# Design review of a minibinder against S-adenosylmethionine decarboxylase proenzyme

The target was S-adenosylmethionine decarboxylase proenzyme from Bacillales.

Target sequence: MDLKNLALGRHVLIEYYGCTTEIIENNGLIEQYMREAADHAGARVVESVFHHFNPYGVSGAVIIAESHLTIHTWPEYDFASVDVYTCGDEVDPSKAADYLSVKLQAKKTELMEIPRGIAGKIKQFANQRDNKKPEKIEMEKSEG

Starting binder sequence: GPEEDTRRAHRALQRAIEEGLADADDPNTQDFTRVYEEVVRTGEFTDAAVWRLLQMLTHTLEVFHLRRALRRAQ

Co-folded model of the target and the binder:
């Protein structure tokens, strides 16, 4: 079965090693690239907030209709860590990851995806807690 | 700086609420607002305050979207 039909959301973690120091210490540039990465993933950007920490590093978030992206950079180690957190299947986080690999000039990129909210497990343990009305959770079309 | 970024974080949550991507009545939204108002009241616009508000913002969005996805799975 297609895993994304079994999970409510996706959490993609990306590690960028050997990034160009001058890029990942630059708050404005990182904000720009993160918003562009969201666009490349097919997400609708709503807002962004970025902050440069003394003495080093940028942290920030891009709010998208599908949830958010975050980044933390360590210019002193030429390293950046990015999270892409989505619910639904309309965005492709791998496109954001690839875009940022190029823009941050990473020498090595590592990606891991964690499915969030496995529907079968949620139903299994909710039914154990609520014996009175064991109604099934339908994945395909129940909206409030 | 920290003051501008603090105010941008608050604006971002308000935009999310306006777009139906967060819930004004959610306890996480209320906690964010309480912390934000304290920062504004005291004038203590620090790196730590921005970091805290960013973490609260993303947590609020995560919870909202997972709850919505769960309701749609019924």
């Amino acid at each position: 079965m297609d895993l994304k039909n079994l999970a409510l959301g996706r959490h993609v973690l990306i590690e960028y090693y050997g990034c160009t120091t001058e890029i990942i210490e630059n708050n404005g540039l990182i904000e720009q690239y993160m918003r562009e990465a969201a666009d490349h993933a097919g997400a609708r950007v709503v807002e962004s907030v970025f902050h440069h920490f003394n003495p080093y590093g940028v942290s920030g978030a891009v709010i998208i209709a599908e949830s958010h992206l975050t980044i933390h950079t360590w210019p002193e180690y030429d390293f950046a860590s990015v999270d892409v957190y989505t619910c639904g299947d309309e965005v492709d986080p791998s496109k954001a990851a690839d875009y940022l690999s190029v823009k941050l000039q990473a020498k090595k990129t590592e990606l891991m995806e964690i499915p969030r909210g496995i529907a079968g497990k949620i139903k299994q343990f909710a039914n154990q807690r609520d014996n009175k009305k064991p109604e099934k959770i339908e994945m395909e079309k129940s909206e409030g | 700086g920290p003051e501008e970024d603090t105010r941008r974080a608050h604006r971002a949550l308000q935009r999310a609420i306006e777009e139906g991507l967060a819930d004004a009545d959610d306890p996480n939204t209320q906690d964010f607002t309480r912390v934000y108002e304290e920062v504004v009241r005291t004038g203590e616009f620090t790196d730590a305050a921005v970091w805290r508000l960013l973490q609260m913002l993303t947590h609020t969005l995560e919870v909202f979207h997972l709850r919505r996805a769960l309701r749609r799975a019924q």

All structures and binding outcomes described here were computed, and none was measured in an assay.

## The far end of helix 3

The first design was E62M+L66E, and my read of the prediction was no real difference from the starting binder. In binder helix 3, M62 kept the contact with target Y85 but gave up the salt bridge to target R116. Binder E66 hydrogen-bonded to Y85, which the leucine had only grazed, while binder W51 lost target S59 and H72. Gains and losses may have cancelled. The starting binder remained the parent sequence, the best design so far and the base for further swaps.

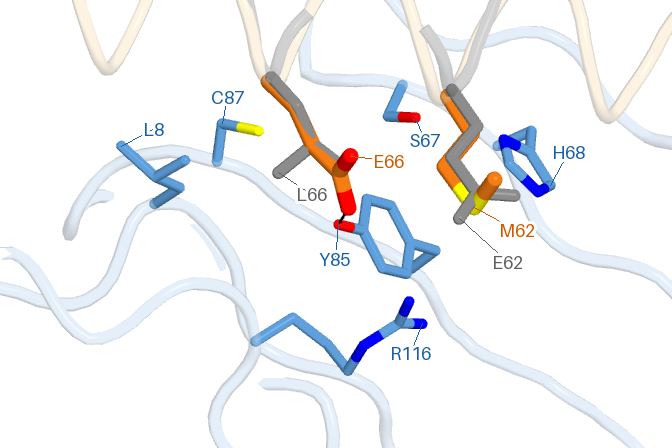
E62M+L66E is shown near target L8, S67, H68, Y85, C87 and R116, with old side chains in gray, new ones in orange and target residues in blue. Dashes in these pictures mark polar contacts in a single prediction; only those that persist from model to model count as bonds in the text.

With E19D+L70K, predicted recognition of the target continued about unaltered, and neither swap was kept. The shorter D19 in binder helix 1 lost the salt bridge to target R44. In helix 3, K70 still lay against target L8 but no longer met I122. New hydrophobic contacts, from binder L21 to target V46 and binder L66 to target L8, may have compensated.

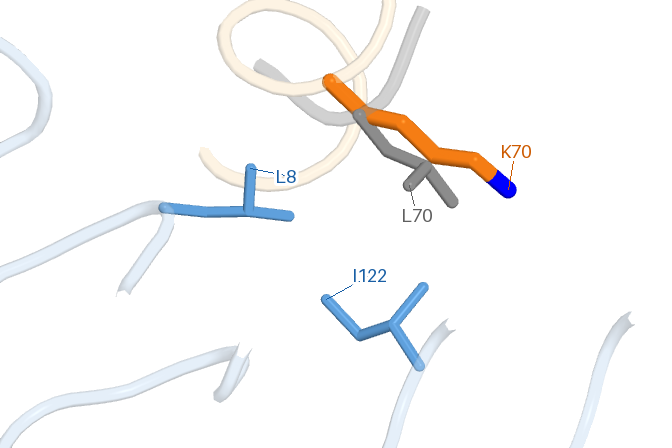
The L70K swap is shown beside target L8 and I122.

## Helix 1 and the middle of helix 3

The D5H+L61T variant was predicted to bind worse and was dropped. Binder H5 kept a hydrogen bond to target H51 and added one to the backbone of target F50. However, the small, polar T61 only skimmed target I63, where leucine had been well seated. Despite gains elsewhere, binder D47, W51 and T58 each lost a contact. Poorer hydrophobic cover of I63 was a plausible cause, though neither swap was tested alone.

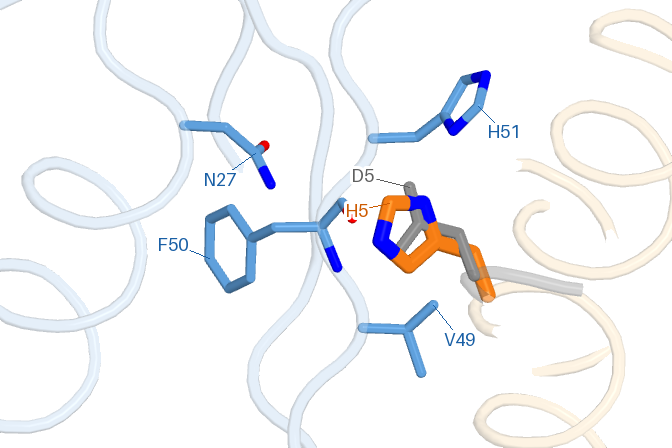
The D5H swap is shown with target N27, V49, F50 and H51.

For E19R+L57Y, predicted affinity fell far below that of the parent sequence, and the binder could not be placed reliably on the target. Binder E19 had paired with target R44, and binder L57 had rested against target I63. Arginine might have repelled R44, or tyrosine might have crowded I63. The missing salt bridge alone seemed an insufficient explanation, since the design with E19D had tolerated its loss.

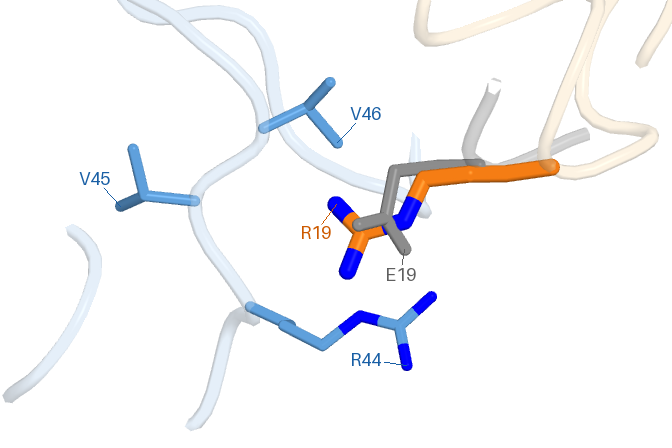
The E19R swap is shown with target R44, V45 and V46.

The call for R15Y was that predicted binding went down. In binder helix 1, R15 had formed a salt bridge with target E47 and a hydrogen bond to the backbone of target V46, whereas tyrosine merely brushed V46. This single swap suggested that arginine's charge and reach suited that strand better than an aromatic ring, and R15 stayed.

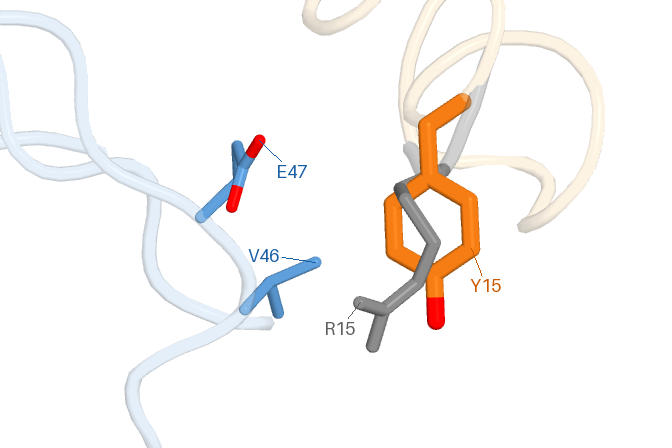
The R15Y swap is shown beside target V46 and E47.

## The binder's C-terminus and the loop after helix 1

My read on A73V was probably no real difference in computed affinity. At the tip of helix 3, alanine had scarcely reached target L8. Valine met target L6 and made a backbone hydrogen bond to target K123, while binder L66 settled against L8. These extra peripheral contacts brought no clear benefit, and the swap was not kept.

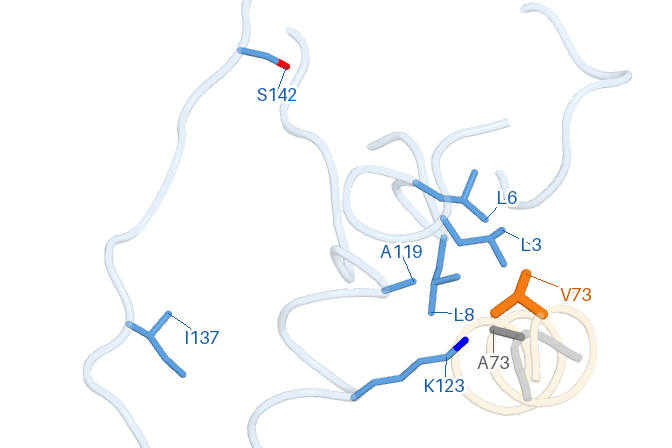
The A73V swap is shown among target residues including L6, L8 and K123.

With L21V, modelled recognition of the target improved, and this design became the parent sequence. Both side chains at this binder loop position touched target A65. Binder E19 gained a contact with target V46, and binder W51 lost one with target S59. The shorter hydrophobic side chain may have let the end of helix 1 sit closer, but the contacts did not clearly explain the gain.

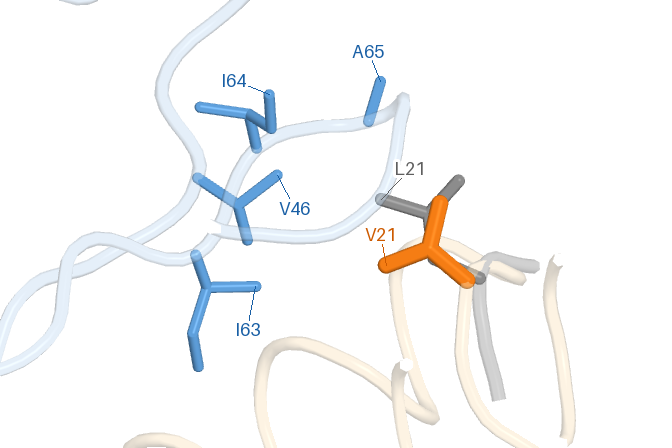
The L21V swap is shown with target V46, I63, I64 and A65.

## Around target H51 and F53

The E18R+W51A variant bound better in the prediction, and both swaps were carried forward. Position 18 in binder helix 1 made no lasting target contact with either side chain. In helix 3, W51 had touched target F53 and H72, and alanine kept only F53. The large indole therefore appeared dispensable, although the gain could have come from its removal, from the charge reversal at 18, or from both.

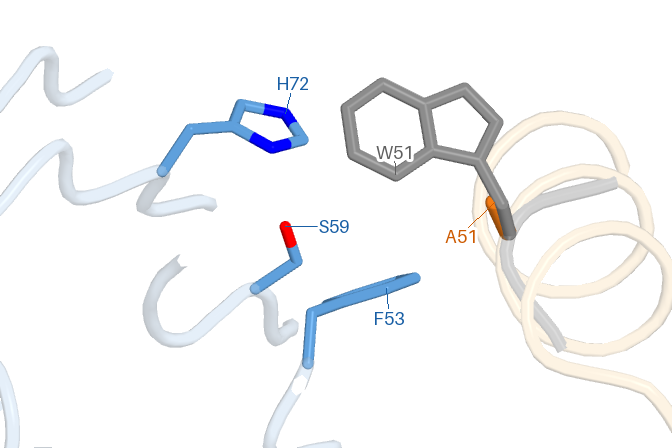
The W51A swap is shown with target F53, S59 and H72.

For D47V, computed affinity fell sharply relative to the parent sequence, and no dependable binding arrangement emerged. Near the start of binder helix 3, D47 had hydrogen-bonded to target H51 and lain against target F53. Valine's side chain could not make that bond, which suggested that this polar contact helped position the helix.

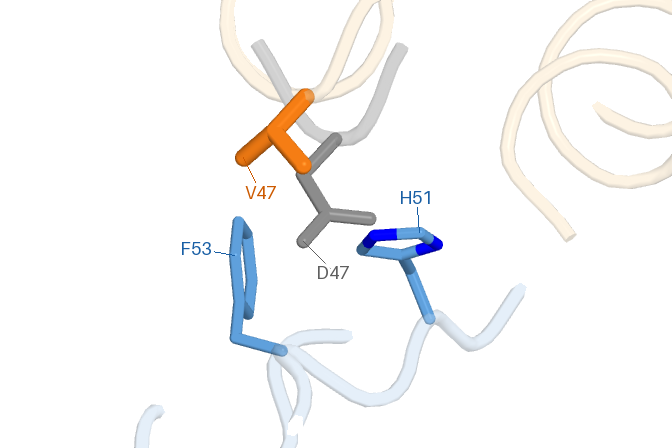
The D47V swap is shown beside target H51 and F53.

The call for D47F+E62I was that predicted binding went far down, again without a trustworthy placement. The swaps removed the binder carboxylates that had engaged target H51 and R116. Given D47V, a hydrophobic residue at 47 was the likelier culprit, especially as the design with E62M had tolerated losing the R116 salt bridge. Both acids were retained.

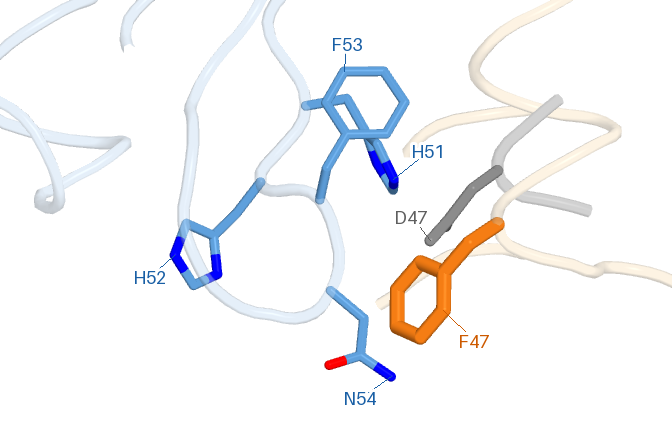
The D47F swap is shown with target H51, H52, F53 and N54.

## The binder's N-terminus and the patch at target L8

My read on P2Y+A69G was a probable loss in predicted affinity, and it was set aside. Binder Y2 touched target H51 as proline had. In helix 3, glycine nearly lost the contact that alanine's methyl group had made with target L8, although binder H65 gained a hydrogen bond to the backbone of target S67. Thinner packing or a more flexible helix could have accounted for the loss, but P2Y could not be excluded.

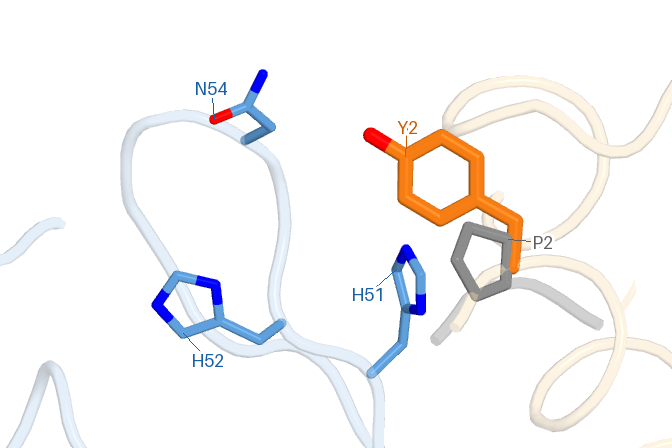
The P2Y swap is shown with target H51, H52 and N54.

With P2A+A9L, recognition of the target was predicted to improve, and the pair entered the parent sequence. Binder A2 largely withdrew from target H51, while L9 in helix 1 sat against target V49, which alanine had by then only grazed. Binder L54 shifted from target V49 to G60, and binder L61 picked up target H68. Leucine plausibly filled hydrophobic space over V49, though its effect was not separated from that of P2A.

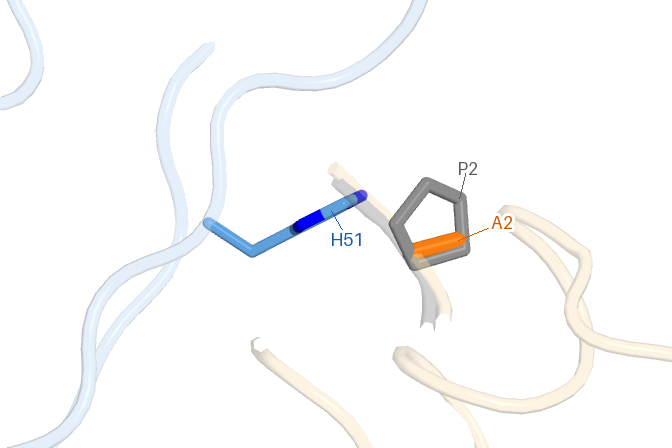
The P2A swap is shown beside target H51.

## The binder's outer positions and its contacts along the target strands

The H10G+H59E variant was expected to bind about as well as the parent sequence and was not adopted. Neither binder position, 10 in helix 1 or 59 in helix 3, held a persistent target contact before or after, which was consistent with the unchanged outcome.

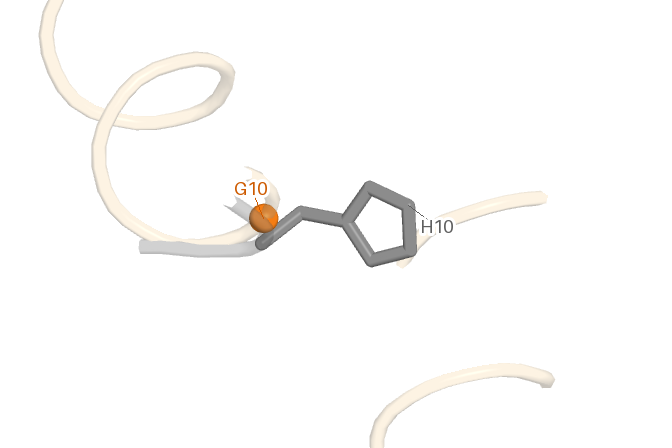
The H10G swap is shown with no target residue close enough to draw.

For L61F+H65Y, modelled affinity fell a long way below that of the parent sequence. In binder helix 3, F61 kept target I63 but lost H68, and Y65 touched target E66, S67 and C87 just as histidine had. Binder A16 also lost contact with I63. The larger rings may have pushed the binder off the strands, but these modest contact changes did not fully explain so large a drop.

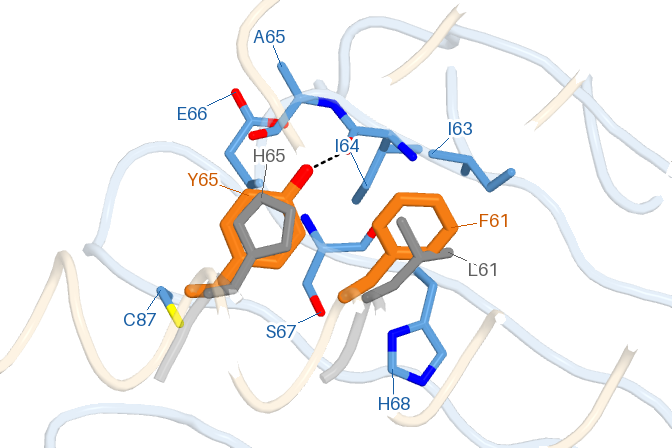
L61F+H65Y is shown with target I63, I64, A65, E66, S67, H68 and C87.

The call for D5K+A73F was that computed binding went steeply down, leaving the binder's placement uncertain. Binder D5 had hydrogen-bonded to target H51, whereas binder A73 had hardly met target L8. Replacing a short acid with a long, positive side chain beside H51 seemed the likelier problem, since position 73 had accepted valine. The much larger phenylalanine could still have contributed, and neither swap was kept.

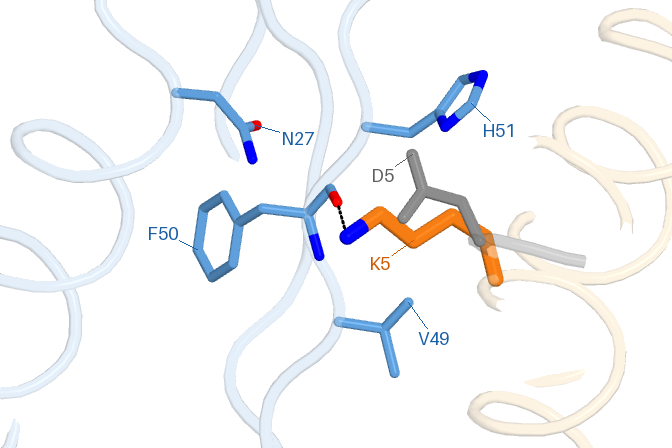
The D5K swap is shown with target N27, V49, F50 and H51.

My read on Q55P+H59E was no real change in predicted affinity, so the parent sequence stood. Neither position in binder helix 3 engaged the target consistently before or after, though binder V50 gained a contact with target F53. Because proline usually disrupts a helix, I took this as weak evidence that a real protein would tolerate it.

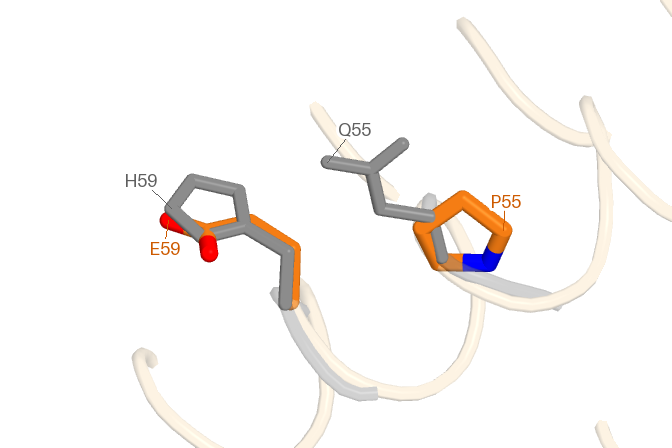
Q55P+H59E is shown with no target residue near enough to draw.

With E37D+T58V, modelled recognition carried on much as before, and the swaps were left behind. Position 37 in binder helix 2 stayed out of the interface. In helix 3, V58 met target H68 and T70 as threonine had, while binder L61 lost H68. The two side chains were similar in shape, so the hydroxyl at 58 seemed unnecessary.

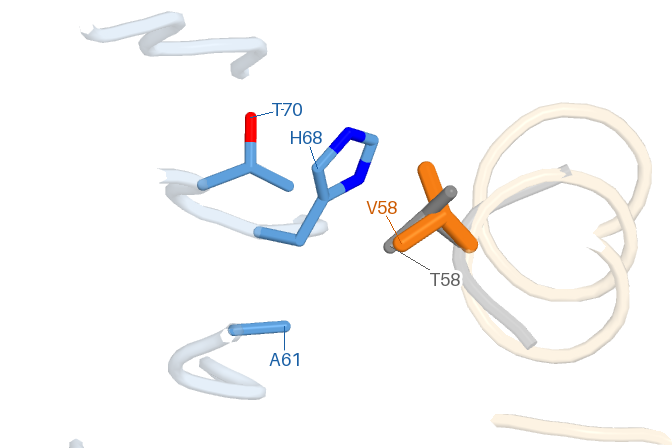
The T58V swap is shown with target A61, H68 and T70.

The A16F+V21F variant was predicted to bind far worse, and no convincing complex was obtained. Binder A16 in helix 1 had fitted against target I63, and binder V21 in the loop against target A65. Two phenyl rings probably overfilled this closely packed area, although either might have caused most of the loss.

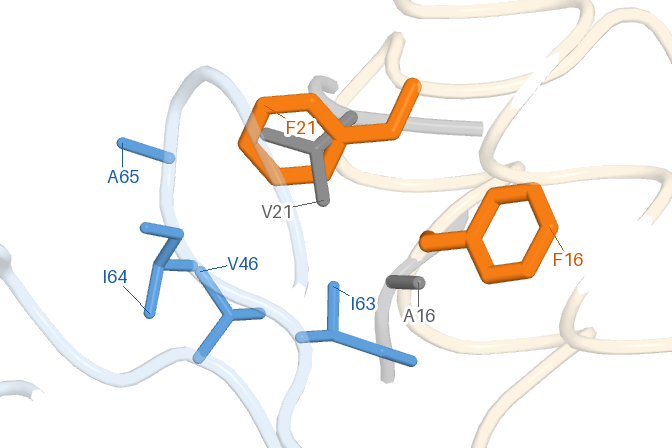
A16F+V21F is shown with target V46, I63, I64 and A65.

## The interface as a whole

The best design carried P2A+A9L+E18R+L21V+W51A. It was predicted to bind far better than the starting binder, and its interface was modelled with confidence.

Final binder sequence: GAEEDTRRLHRALQRAIREGVADADDPNTQDFTRVYEEVVRTGEFTDAAVARLLQMLTHTLEVFHLRRALRRAQ

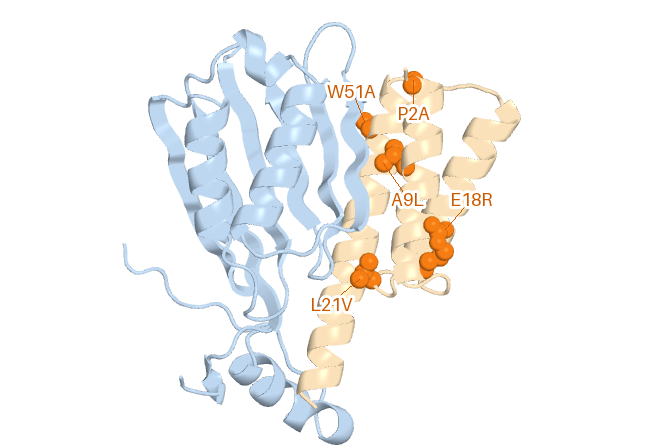
The final complex is shown with the target in pale blue, the binder in pale orange and the side chains that differ from the start as orange spheres.

The predictions favored a binder that laid helices 1 and 3 across the target's strands, with short acids at binder positions 5 and 47 hydrogen-bonding to target H51. The evidence was strongest for D47, which also reached target F53 and N54. Binder R15 was preferred to tyrosine, although it was no longer among the final contacts. Salt bridges joined binder R8, E19 and E62 to target E31, R44 and R116, respectively. The first was never tested, and the other two were each lost without clear cost in paired swaps.

Elsewhere the predictions favored small or medium aliphatic side chains. Binder L9 covered target V49, binder A16, L57 and L61 surrounded target I63, and binder V21 met target A65. Alanine sufficed at binder position 51, and threonine or valine served at 58. Farther along, binder H65 lay against target E66, S67 and C87, while binder A69 and L70 covered target L8.

The clearest thing to avoid, by these predictions, was a hydrophobic residue at binder position 47. Paired swaps also argued, less directly, against histidine or lysine at 5, arginine at 19, threonine at 61, glycine at 69, and large aromatic rings at 16, 21, 57, 61 or 65.